# Nanobody design review: a DUF2508 family protein from Acinetobacter

Target sequence: MHAEQLSQEKYDALLNQYMQIIQNTKVVLDSEDTSSTFAEQNKAFCERINAYQDIKKISEENKQLENASHMLLAANYYLERQSKSLELGGFSDSPFCKRK

Starting nanobody (VHH) sequence: DVQLVESGGGLVQPGGSLRLSCAASHFTFSHYAMGWFRQAPGKEREFIGAIEGGDGETFYAISEKGRFTISRDNSKNTLYLQMNSLRPEDTAVYYCAKLRYFHGFLPEDVQYWGQGTLVTVSS

The target site combined hydrophobic side chains (F38, F45, Y78, L86, F91, F96), a polar stretch from D30 to T37 rich in acidic residues, and the basic helix residues R48, R81 and K84. Numbering is sequential along each chain, with no antibody scheme. All structures and binding outcomes were computed, and none was checked by experiment.

## 1. F105Y

With F105Y in place, predicted binding stayed level with the starting baseline. The substitution added a hydroxyl to a CDR3 ring, but neither version could be placed reliably on the target, so there were no contacts to compare.

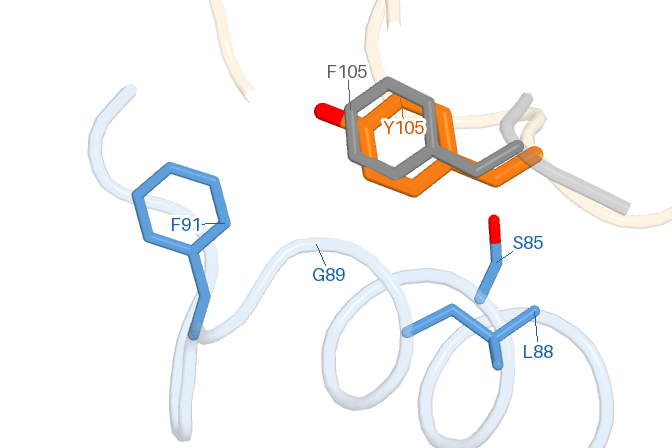
F105Y is shown with the old side chain gray, the new one orange, and target S85, L88, G89 and F91 blue. Only one of the repeated predictions is pictured each time, with dashes for its possible hydrogen bonds; the text counts only contacts that most of the models share.

## 2. H31Y

When H31Y was made, modelled binding was comparable to the baseline. A larger aromatic ring in CDR1 still left the binder without a settled pose, and H31 stayed.

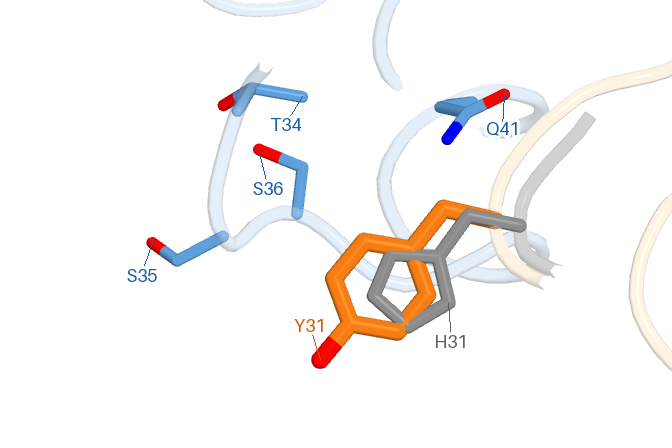
H31Y is shown with target T34, S35, S36 and Q41.

## 3. F102Y/D109P

F102Y/D109P left the binder's predicted hold looser. CDR3 gained a hydroxyl and exchanged a negative charge for a backbone-constraining proline. With neither pose dependable, contacts could not explain the decline.

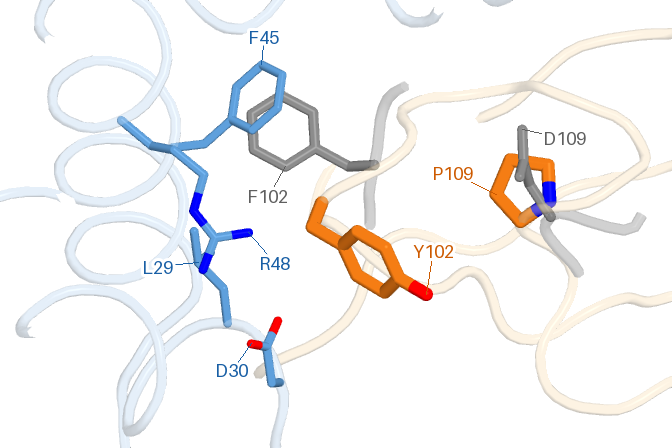
F102Y/D109P is overlaid on the candidate's pose, with target L29, D30, F45 and R48.

## 4. H103F

H103F produced tighter predicted binding and became the baseline. The binder now took a defined pose, with F103 in CDR3 lying against target F45, L86, S94, P95 and F96 and its backbone hydrogen-bonding to target S85. A nonpolar ring probably suited this largely hydrophobic patch better than polar histidine.

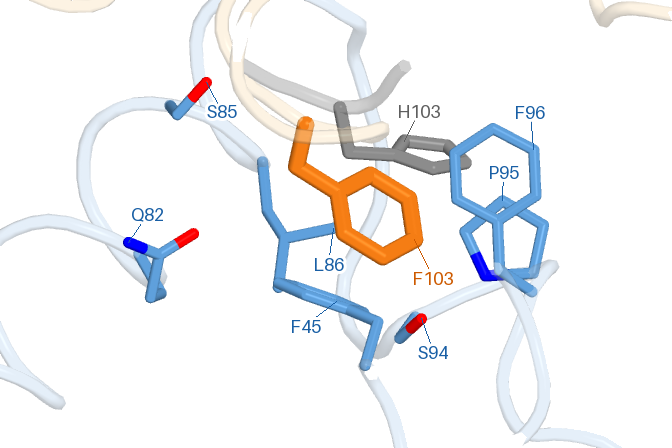
H103F is shown with target F45, S85, L86, P95 and F96.

## 5. G53Y/F59Y

With G53Y/F59Y, predicted binding fell sharply. In the baseline's CDR2, G53 had grazed target F38 and F59 had rested on target F91; the candidate had no reliable pose. Tyrosine may have been too bulky for the glycine's place, although the substitutions were not separated.

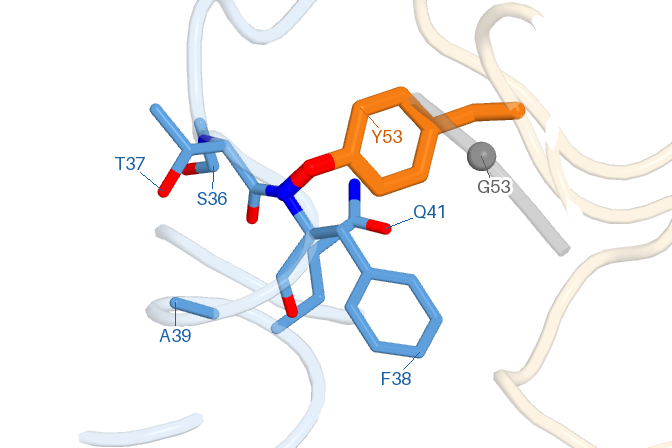
G53Y is shown with target S36, T37, F38 and Q41.

## 6. A33D/E52Q

Once A33D/E52Q was made, binding was expected to be poorer. Both A33 in CDR1 and E52 in CDR2 had contacted target F38, and the pose now became uncertain. A short carboxylate beside that ring may have been costly to bury, but neutralizing position 52 could also have mattered.

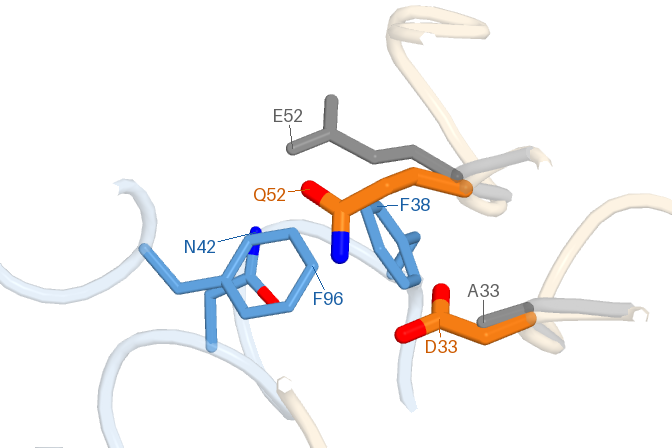
A33D/E52Q is overlaid on the baseline pose, with target F38, N42 and F96.

## 7. H31K/L106G

H31K/L106G left the modelled hold far looser, with no clear pose. Binder H31 had hydrogen-bonded to the backbone of target T34 and S36, while L106 in CDR3 had leaned on target K84 and S85. Flexible lysine may have missed histidine's bonding geometry, and glycine offered no side chain for packing; either could have been responsible.

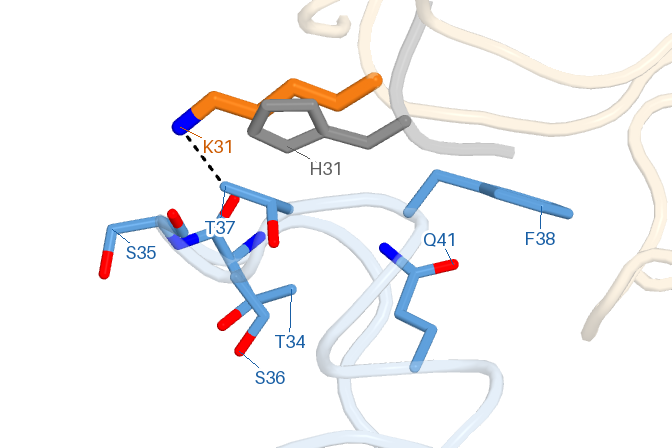
H31K is shown with target T34, S35, S36, T37 and Q41.

## 8. F102I/F103G

F102I/F103G produced equivalent predicted binding and was not kept. Binder I102 preserved the contacts with target F38 and F96. G103 lost the ring's packing but retained the backbone bond to target S85, while binder F105 reached target F96, perhaps compensating. A ring at 103 was thus dispensable here, suggesting that H103F had helped partly by removing histidine.

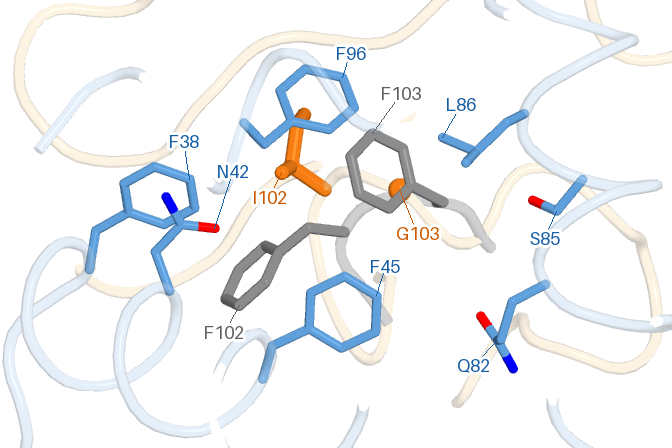
F102I/F103G is shown with target F38, F45, S85, L86 and F96.

## 9. Y32V

With Y32V in place, computed binding fell. In CDR1, Y32 had packed against target T34 and Q41 and hydrogen-bonded to the T34 backbone. Valine gave no dependable pose, plausibly because it lacked tyrosine's reach and hydroxyl.

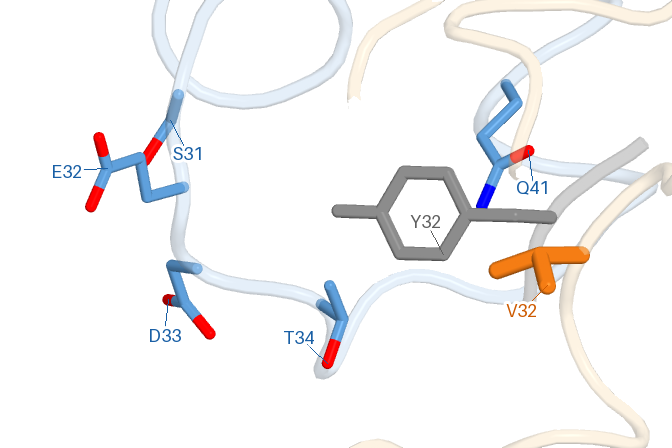
Y32V is shown with target E32, D33, T34 and Q41.

## 10. F102D/F105W

When F102D/F105W was made, predicted binding was better, and the pair joined H103F in the baseline. Binder F102 had touched target F38 and F96. D102 instead formed a salt bridge with target R48 and hydrogen bonds with target Y78 and Q82, despite lying near the like charge of target D30.

Binder F105 had packed against target L88 and G89. The larger W105 spread across target S85, L86, G89, F91 and F96, keeping its backbone bond to S85, while binder F103 left target F45 and L86. Charge pairing and broader hydrophobic coverage may both have contributed.

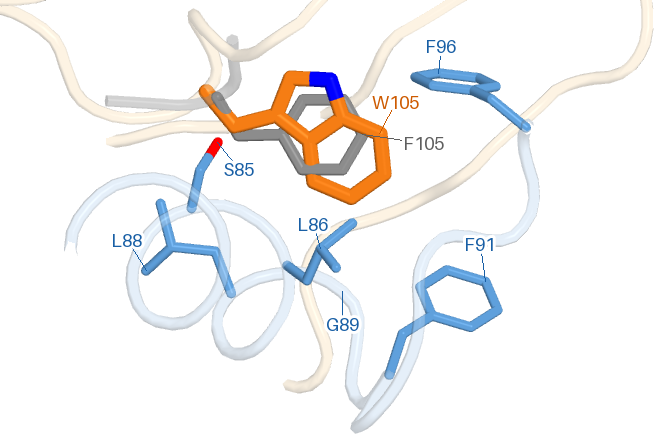
F105W is shown with target S85, L86, G89, F91 and F96.

## 11. D109Q

D109Q left the predicted hold looser than the baseline's. This CDR3 position traded a salt bridge with target R81 for a hydrogen bond. Binder L106 gained packing against the same arginine, apparently too little to replace the charge attraction.

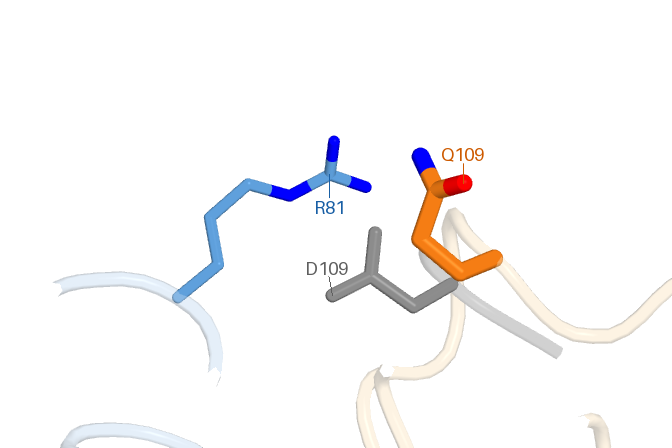
D109Q is shown with target R81.

## 12. G53E/W105F

G53E/W105F produced much looser modelled binding, and the pose became unreliable. It introduced a charge where glycine had brushed target F38 and shrank the ring that had covered target L86, F91 and F96. Either change could have caused the loss.

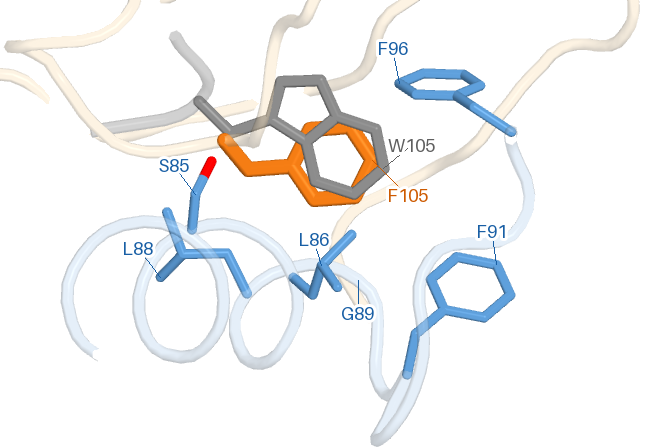
W105F is overlaid on the baseline pose, with target S85, L86, F91 and F96.

## 13. F103G/W105F

With F103G/W105F, predicted binding dropped steeply and no clear pose remained. The binder lost the ring that had met target Y78, along with tryptophan's broad surface. G103 and F105 had been tolerated beside I102 in candidate 8, so aspartate at 102 may have made the loop more dependent on large hydrophobic neighbors.

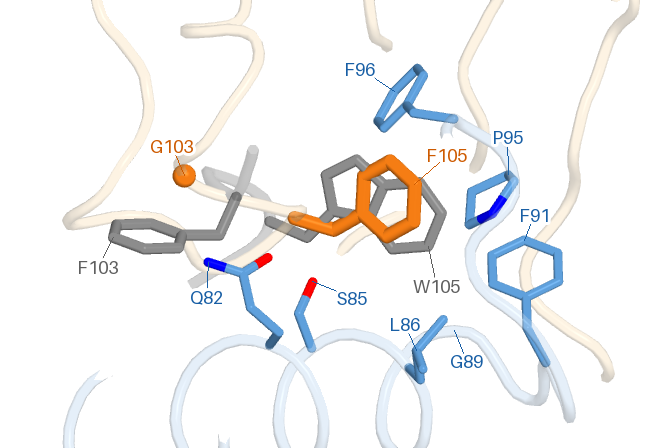
F103G/W105F is shown with target Q82, S85, L86, F91 and F96.

## 14. T28E/Y32E

Once T28E/Y32E was made, binding was expected to be far poorer. In CDR1, T28 had hydrogen-bonded to target D33, and Y32 to the backbone of target E32 and T34. The candidate could not be placed reliably, perhaps because the acidic target loop repelled the added glutamates.

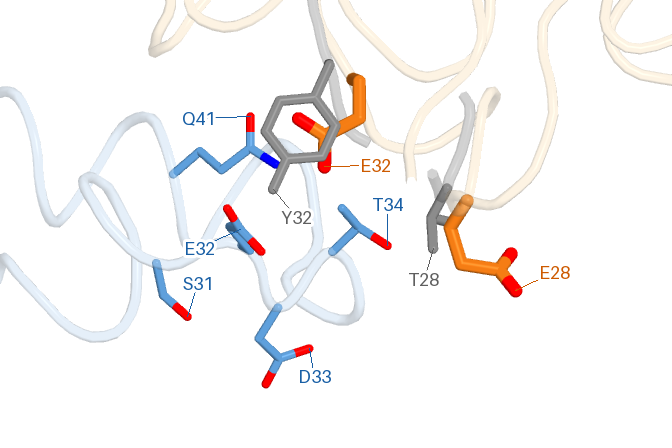
T28E/Y32E is shown with target E32, D33, T34 and Q41.

## 15. Y32E/L106Y

Y32E/L106Y left the computed hold much looser, without a settled pose. Glutamate again replaced the tyrosine facing the acidic loop, while a bulkier ring replaced the leucine against target K84, S85 and L88. Suspicion fell on Y32E, shared with candidate 14, but it was never tested alone.

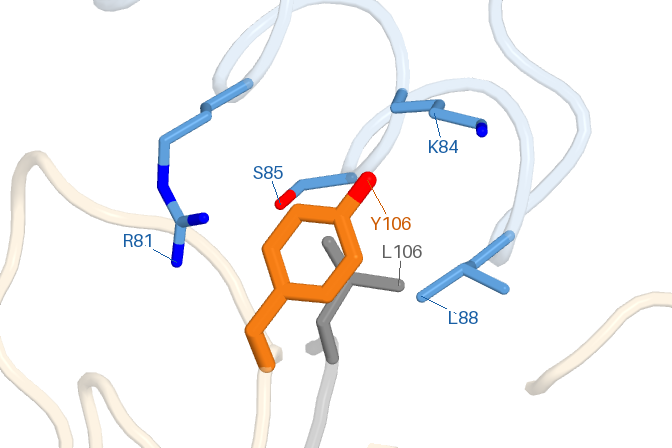
L106Y is shown with target R81, K84, S85 and L88.

## 16. Y32R

Y32R produced looser predicted binding. Arginine lay against target Q41 without reproducing tyrosine's bonds to the loop backbone, and binder T28 lost its bonds to target D33. New CDR3 contacts with target F38 and Q82 did not compensate. The loop seemed to favor tyrosine's shape and hydroxyl over a complementary charge.

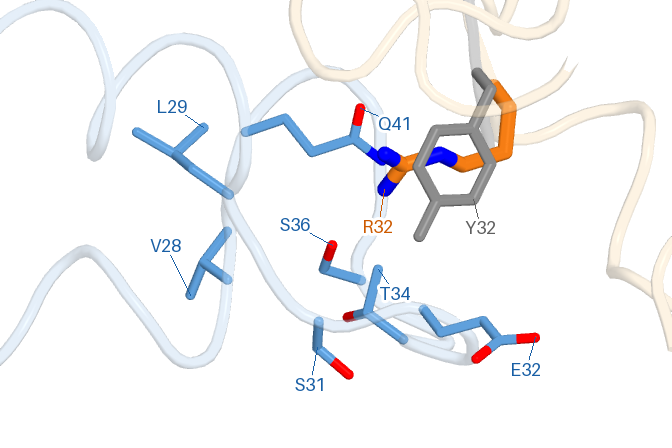
Y32R is shown with target E32, T34, S36 and Q41.

## 17. D102M/F103W

With D102M/F103W, modelled binding held level, and the baseline stood. Binder position 102 gave up its salt bridge with target R48 to touch target F38, while position 103 moved from target Y78 to target F45, L86 and F96. Hydrophobic packing apparently offset the lost polar interactions.

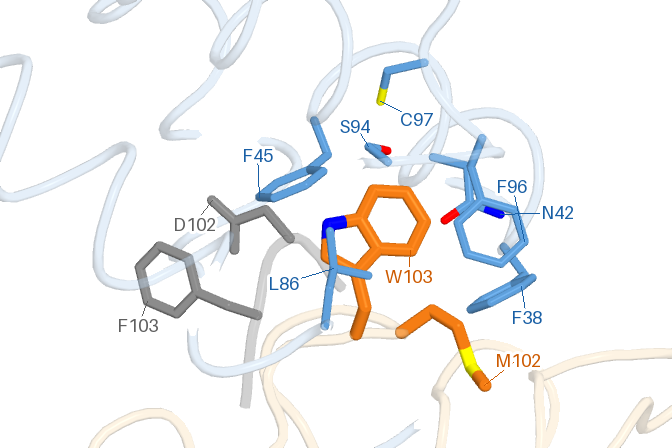
D102M/F103W is overlaid on the candidate's pose, with target F38, F45, L86 and F96.

## 18. G104E

When G104E was made, predicted binding was comparable, and glycine was retained. This CDR3 position had only skimmed target S85, and glutamate added just a glancing contact with target F96. The charge probably stayed exposed to solvent.

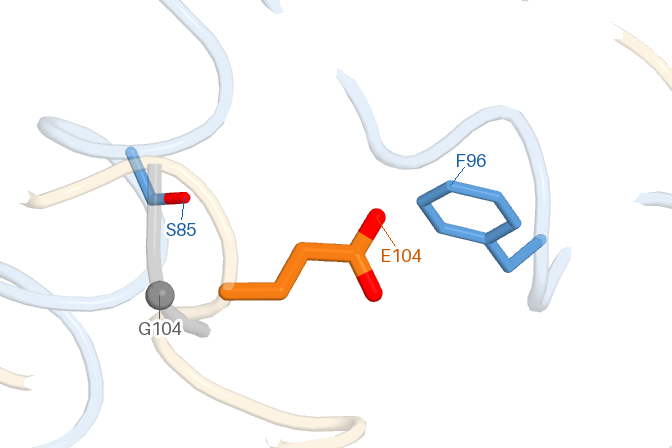
G104E is shown with target S85 and F96.

## 19. A33M/Y101L

A33M/Y101L left the predicted hold far tighter, and both substitutions were kept. Binder A33 had made no consistent contact in the baseline, whereas M33 reached target F38 and F96. In CDR3, L101 retained tyrosine's packing against target F38, Q41, F45 and F96 but lost its contact and hydrogen bond with target N42.

Binder H31 also gained packing against target S36 and T37, as did binder Y32 against target T34. The two nonpolar side chains may have fitted the aromatic cluster better together, though neither could be credited alone.

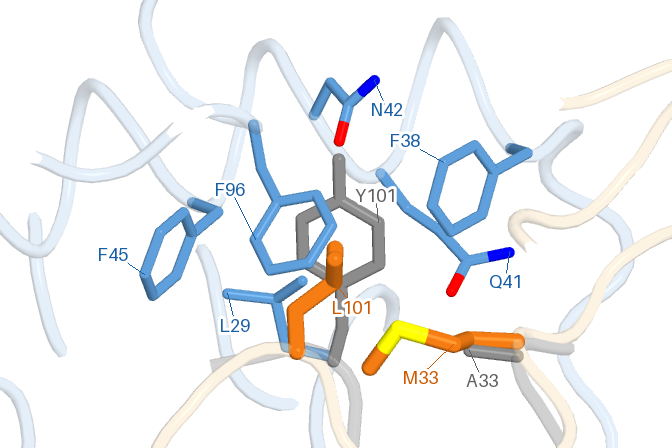
A33M/Y101L is shown with target F38, Q41, N42, F45 and F96.

## The best design and what the target favored

The best design carried A33M/Y101L/F102D/H103F/F105W and was predicted to bind far better than the start, with a confidently modelled interface.

Final sequence: DVQLVESGGGLVQPGGSLRLSCAASHFTFSHYMMGWFRQAPGKEREFIGAIEGGDGETFYAISEKGRFTISRDNSKNTLYLQMNSLRPEDTAVYYCAKLRLDFGWLPEDVQYWGQGTLVTVSS

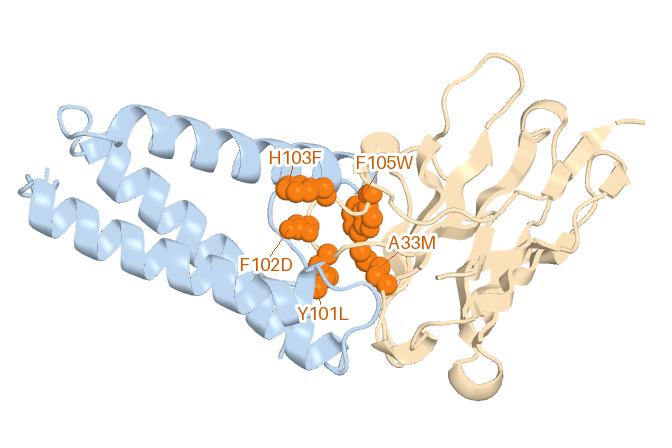
The final complex is shown with the target pale blue, the binder pale orange and side chains differing from the start as orange spheres.

The predictions favored hydrophobic coverage of target F38, F45, F91 and F96, supplied by binder M33, F59, L101 and W105, with binder F103 against target Y78 and binder L106 against target K84 and S85. Around this core, acidic binder residues D102, E108 and D109 paired with target R48, K84 and R81, respectively. Only the charge at 109 was tested alone, and M102 with W103 was a comparable alternative. Along the target's polar loop, the models favored hydrogen bonds from binder T28, H31 and Y32.

The clearest changes to avoid were valine or arginine at binder position 32 and glutamine at 109. Paired substitutions also argued, less directly, against adding acids to CDR1, enlarging binder G53, or shrinking binder W105 while D102 was present.